Engineer: The binder covers a mostly helical surface, with its neighbouring loops, on the PX domain of human phosphatidylinositol 4-phosphate 3-kinase C2 domain-containing subunit beta.

The target sequence is GRISDVFLCRHEKIFHPNKGYIYVVKVMRENTHEATYIQRTFEEFQELHNKLRLLFPSSHLPSFPSRFVIGRSRGEAVAERRREELNGYIWHLIHAPPEVAECDLVYTFFHPLPRDE

The starting minibinder, of 89 residues, is QNVLARLPASKRRLRRIILNLLLMSIGSIRRAGSDSPAGRARREEYRAYLRRRFGISPEEFDELMRRIGELLSRNSDYTAESLDSQLSQ

How do they meet?

Analyst: Every structure and binding outcome here is a prediction, with no measurement behind it. The binder's second helix runs past target D104, Y107, T108 and F109 toward the acidic E44 and E47. Its third helix meets the target stretch from H111 to E117, and binder T79 rests on target L54 and L55.

Engineer: The first trial combines K11→R, D77→N and S85→R. Of these binder residues, only D77, in a loop, reaches the target, grazing L54. What happens?

Analyst: The score is essentially level, so the starting design remains the current lead. None of the new side chains holds a contact, which probably explains the indifference.

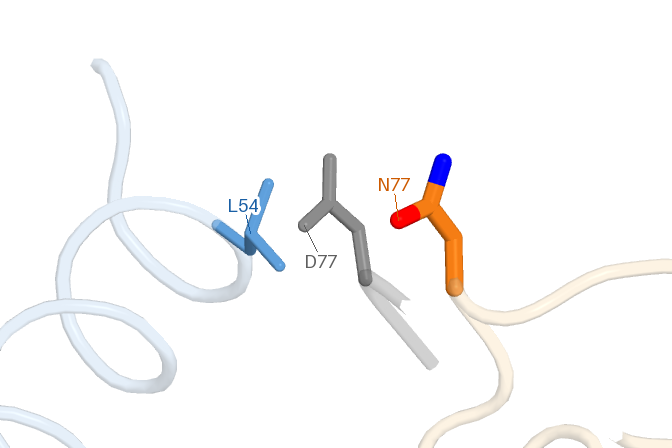
D77→N beside target L54, with the old side chain gray, the new one orange and target residues blue. Here and below, any dashes link polar atoms that lie close in one sampled model; the text goes by what most predictions agree on, which may be fewer bonds.

Engineer: What about R13→Y, L21→S and R53→N? Binder R13 forms a salt bridge with target D104, L21 lies against T108, and R53 hydrogen-bonds to H111.

Analyst: That set is far inferior by the score and is dropped. No reliable binding arrangement emerges. Removing charge pairing and hydrophobic surface together may be too much, but the blame cannot be divided.

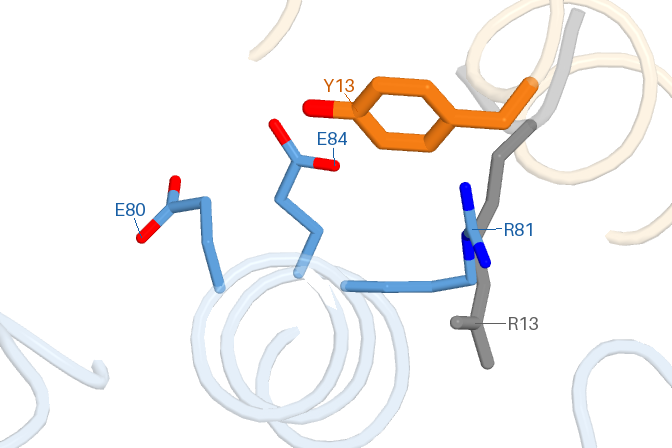
R13→Y with target E80, R81 and E84, the old binder laid onto the new pose.

Engineer: Next is Y49→W in the third helix. The tyrosine hydrogen-bonds to target H111 and the P112 backbone, and touches L113, P114 and E117.

Analyst: It is computed to be strongly favorable and becomes the current lead. Tryptophan gives up those hydrogen bonds, makes one to target E117, and lies against H111, L113, P114 and E117. Its broader ring probably covers this loop better while still offering a hydrogen-bond donor.

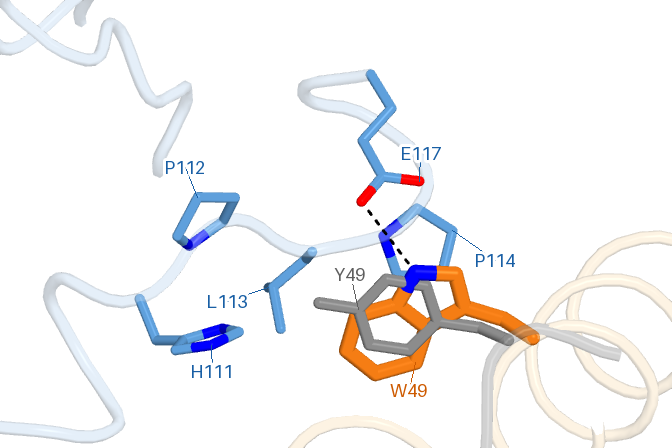
Y49→W among target H111, P112, L113, P114 and E117.

Engineer: And Y78→E, at a binder loop position that only brushes target K51?

Analyst: It is computed to be neutral and is not kept. Glutamate also just brushes K51, so the opposite charges apparently never settle into a salt bridge.

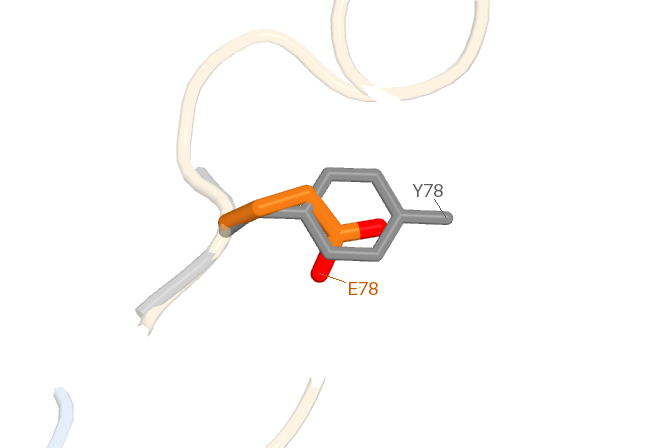
Y78→E, with no target residue near enough to draw.

Engineer: How does W49→L fare, replacing the ring that covers target H111, L113 and P114 and bonds to E117?

Analyst: By the score it is far inferior, and the binder's placement becomes uncertain. Leucine is smaller and has neither a flat ring nor a side-chain donor, so hydrophobicity alone seems insufficient. W49 stays.

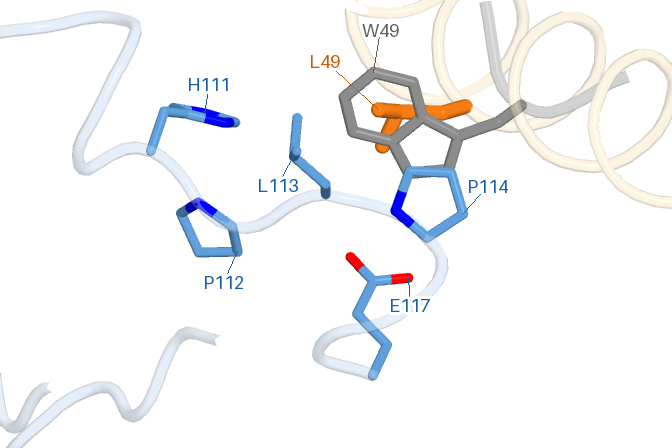
W49→L beside target H111 through P114 and E117.

Engineer: Then comes E45→F in the third helix, where the glutamate leans on target P114.

Analyst: This is computed to be strongly unfavorable and is discarded. There is no dependable pose from which to read contacts. Aromatic rings often stack well on proline, but this one may be too bulky for the space.

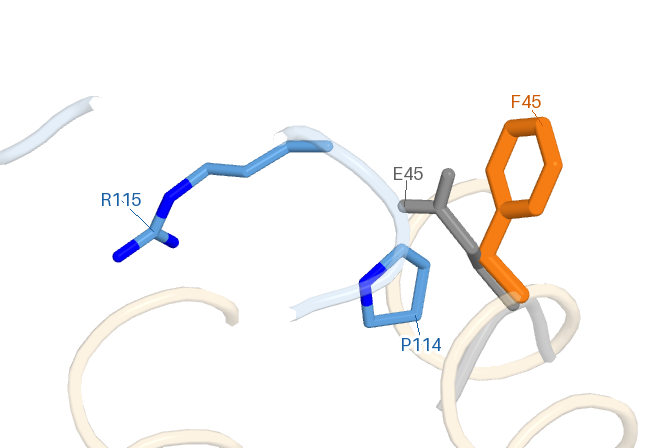
E45→F near target P114 and R115.

Engineer: What of P8→S, in the first helix? The proline has no lasting contact with the target.

Analyst: It is slightly superior by the score and joins the current lead. Serine makes no lasting contact either, so the interface does not explain the gain. Restoring a backbone NH might suit the helix.

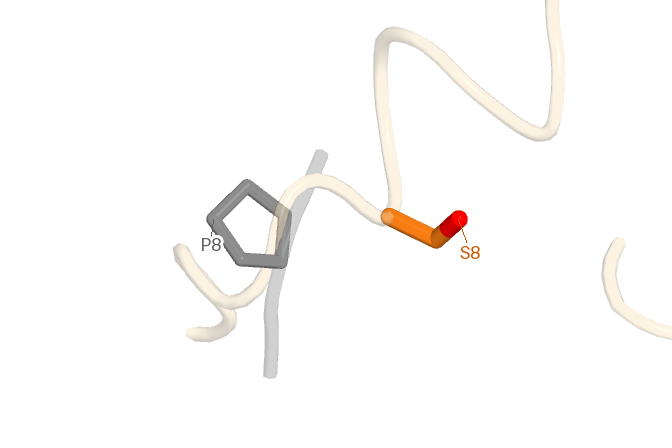
P8→S, the old binder laid onto the new pose, with no target residue close enough to show.

Engineer: Now take W49→Y, R52→K and D77→N together. Binder W49 spans the target loop around L113, R52 pairs with E117, and D77 touches L54.

Analyst: The combination is far inferior by the score, and none of it is kept. Tyrosine recovers its original hydrogen bonds, but neither it nor the lysine holds target E117, and N77 only skims L54. Given the earlier gain from tryptophan, its removal is a likely contributor, though the lost salt bridge may matter too.

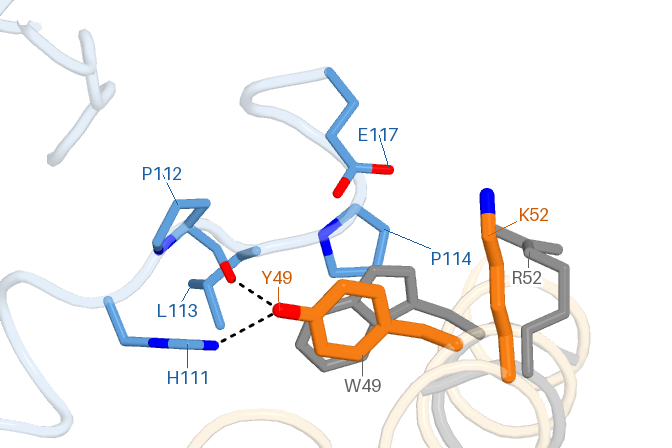
W49→Y and R52→K with target H111 through P114 and E117.

Engineer: What does R53→A do? In the current lead, this third-helix arginine makes only glancing contact with target H111 and E117.

Analyst: It is computed to be strongly unfavorable, so R53 stays. Alanine has no stable contact, binder M24 shifts its packing, and binder R31 loses its salt bridge to target E47. The arginine's light contacts hardly explain so large an effect, although its charge may help position the binder on an acidic surface.

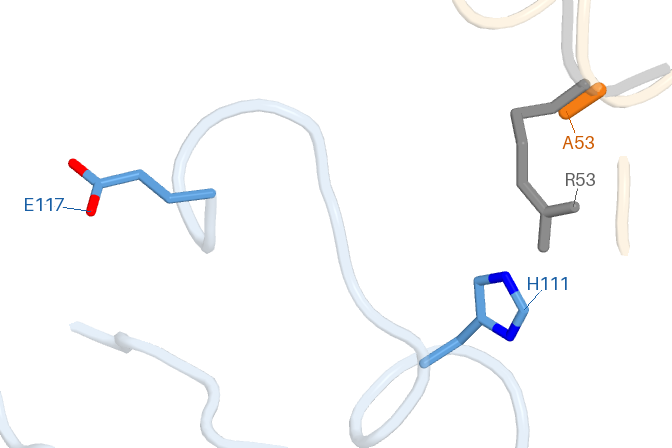
R53→A near target H111 and E117.

Engineer: Another trial joins M24→F, A32→F and Y46→T. Binder M24 sits against target R40, F109 and L113, A32 against P17, and Y46 against P114.

Analyst: The result is far inferior by the score, with no trustworthy placement, and is set aside. The phenylalanines could crowd the interface, or threonine could leave P114 uncovered. This trial cannot separate those possibilities.

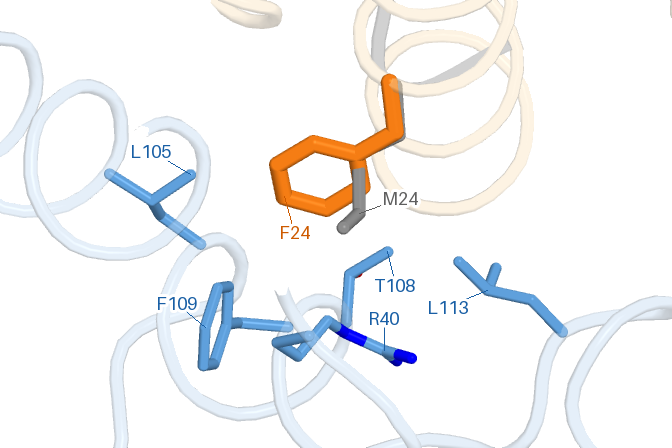
M24→F among target R40, L105, T108, F109 and L113.

Engineer: And L21→W by itself, where the second helix meets target T108?

Analyst: That mutation is computed to be strongly unfavorable, and leucine is retained. The binder has no well-defined pose. Position 21 lies in the middle of the contact face, where a large ring plausibly holds the helix away from the target.

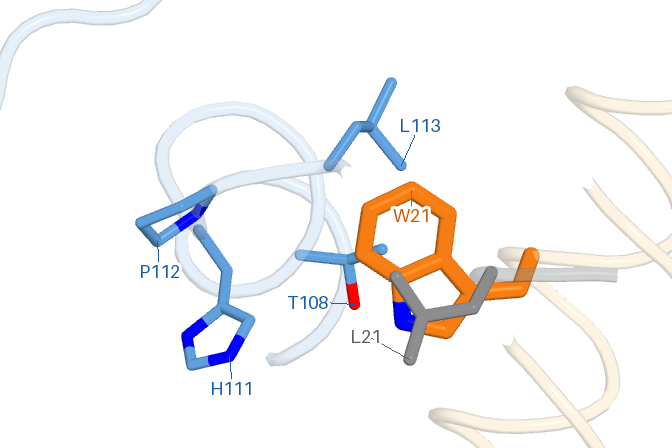
L21→W with target T108, H111, P112 and L113.

Engineer: Farther along that helix is S28→I. The serine scarcely reaches target R115.

Analyst: Isoleucine is superior by the score and is carried forward. It rests against R115, probably using the hydrocarbon portion of the arginine as a packing surface. Binder M24 also trades target L113 for T108, so the benefit may not be purely local.

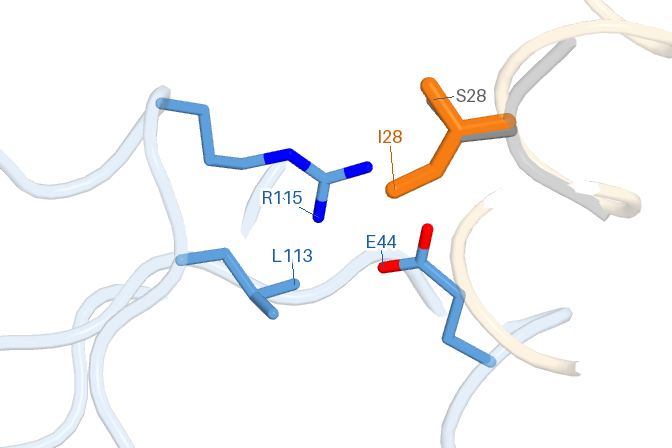
S28→I near target E44, L113 and R115.

Engineer: What about D77→N alone, with the loop aspartate lying against target L54?

Analyst: The score is about unchanged, and the current lead stands. Asparagine keeps the same contact, suggesting that the negative charge matters little beside this leucine.

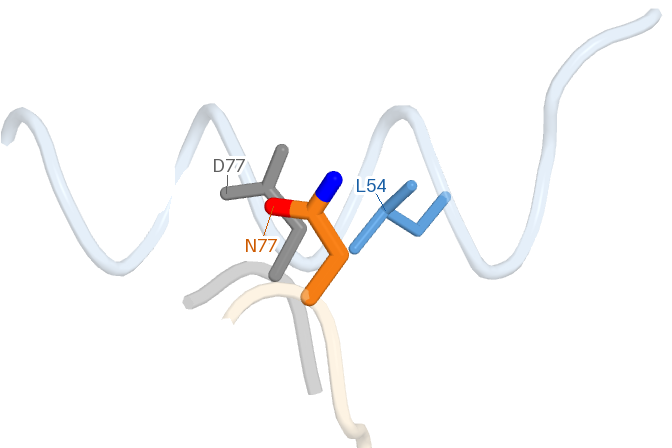
D77→N next to target L54.

Engineer: Next, D77→N comes with G27→S in the second helix and R42→F in the third. D77 touches target L54, while G27 and R42 have no regular partner.

Analyst: Together they are computed to be slightly favorable, and all enter the current lead. S27 hydrogen-bonds to target E47, F42 settles on P17, and N77 stays on L54, although binder R31 loses its salt bridge to target E44. Since D77→N alone is neutral, the gain probably comes from S27, F42 or both.

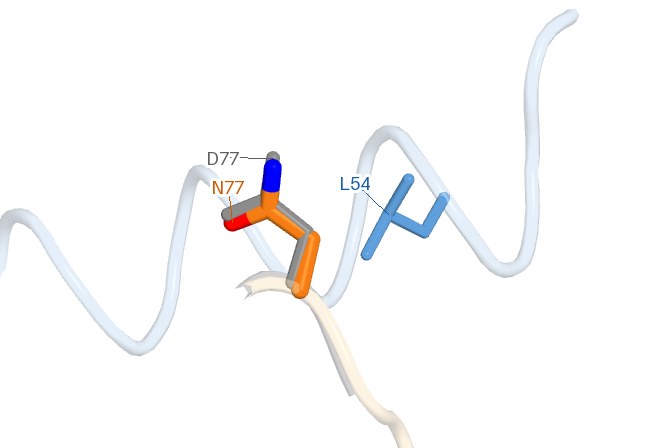
D77→N, from the combined trial, beside target L54.

Engineer: How about M24→V, S27→N and T79→Y? Binder M24 contacts target F109 and L113, S27 bonds to E47, and T79 touches L54 and L55.

Analyst: This design is far inferior by the score and goes no further. N27 preserves the bond to target E47, but valine loses F109 and tyrosine loses L54. Thinner hydrophobic packing is a reasonable explanation, though no single mutation is isolated.

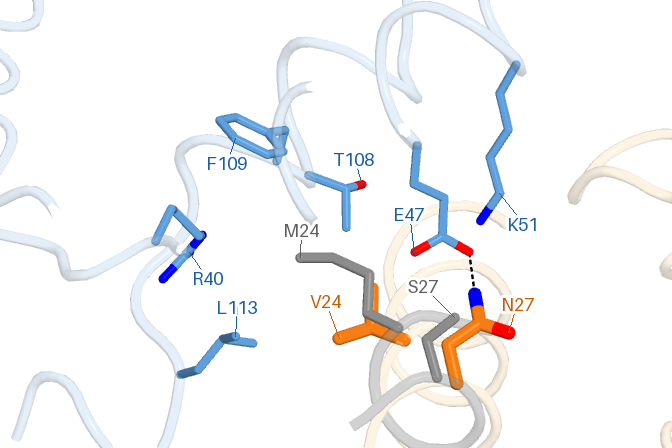
M24→V and S27→N with target R40, E47, K51, T108, F109 and L113.

Engineer: Then there is K11→R alone, at a loop lysine with no consistent target contact.

Analyst: It is computed to be roughly neutral, so lysine remains. Arginine finds no partner either. A few packing contacts slip elsewhere, apparently at little cost.

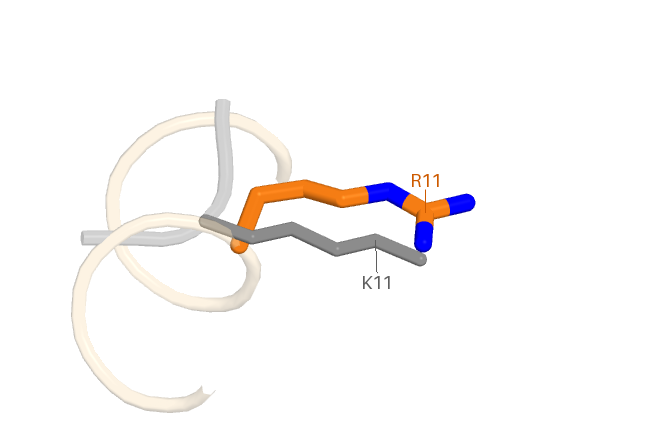
K11→R, with no target residue within drawing distance.

Engineer: What happens with I17→K? This second-helix isoleucine lies against target Y107.

Analyst: It is inferior by the score and is not adopted. Lysine forms a salt bridge with target D104 instead, and the binder sits differently. The new charge pair seemingly fails to repay the loss of nonpolar packing on the tyrosine.

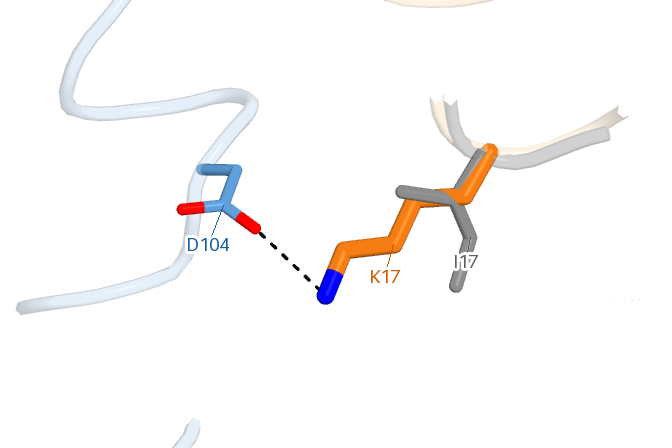
I17→K with target D104, the old binder laid onto the new pose.

Engineer: And W49→H? The tryptophan currently covers target H111, L113 and P114 and hydrogen-bonds to E117.

Analyst: Histidine is computed to be strongly unfavorable, so tryptophan stays. The smaller ring keeps target L113 and P114 but loses H111 and E117. Taken with leucine and tyrosine, this suggests that the site rewards both the breadth of the indole and the placement of its donor.

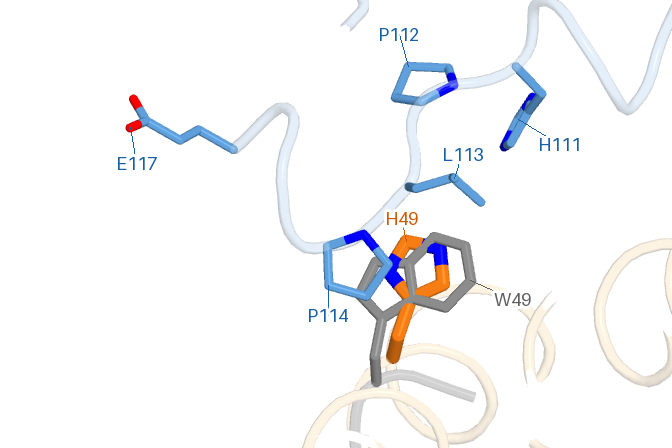
W49→H beside target H111 through P114 and E117.

Engineer: What about A38→W in the third helix, where alanine just grazes target P17?

Analyst: It is computed to be unfavorable and is left out. Tryptophan reaches target H16 and P17, but binder F42 loses its own hold on P17. The rings may be competing for one small patch.

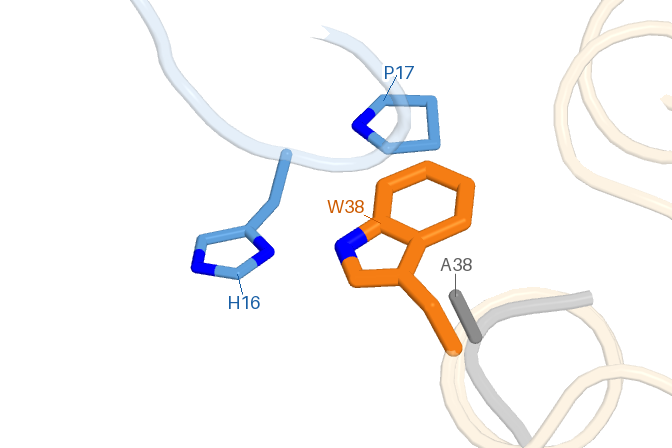
A38→W near target H16 and P17.

Engineer: Which design comes out best overall?

Analyst: The one carrying P8→S, G27→S, S28→I, R42→F, Y49→W and D77→N. It is far superior to the start by the score, and its interface is predicted with confidence.

Its sequence is QNVLARLSASKRRLRRIILNLLLMSISIIRRAGSDSPAGRAFREEYRAWLRRRFGISPEEFDELMRRIGELLSRNSNYTAESLDSQLSQ

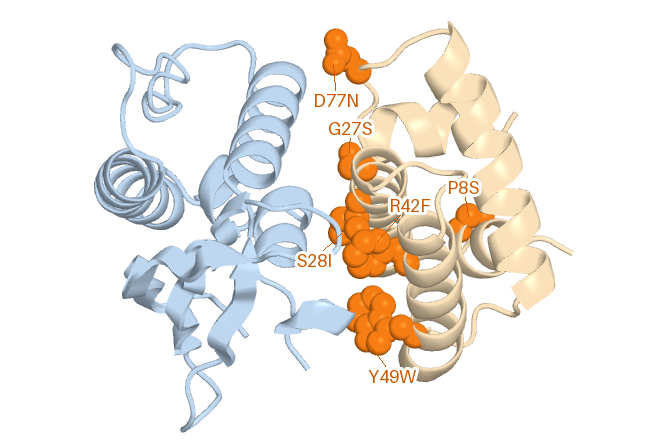
The final complex, with the target pale blue, the binder pale orange and side chains that differ from the start as orange spheres.

Engineer: So what does this target want from a binder?

Analyst: Most clearly, the predictions favor tryptophan at binder position 49, spread over target H111, L113 and P114 and bonded to E117. Around it they favor keeping binder R53 near target H111, and binder E45 against P114.

On the second helix, they favor medium-sized hydrophobic side chains, I17 on target Y107 and L21 on T108. Isoleucine is also preferred to serine at 28, although its contact with target R115 does not persist in the final model. Binder M24 covers target F109 and L113, while R13 and R31 pair with the acidic D104 and E47, but none of these is tested alone. Binder S27 and F42 add a hydrogen bond and edge packing, with only slight, shared support.

The predictions argue against smaller residues at 49, alanine at 53, lysine at 17, and large aromatic rings at 21, 38 or 45. An added contact appears to be worth little when it displaces packing the binder already has.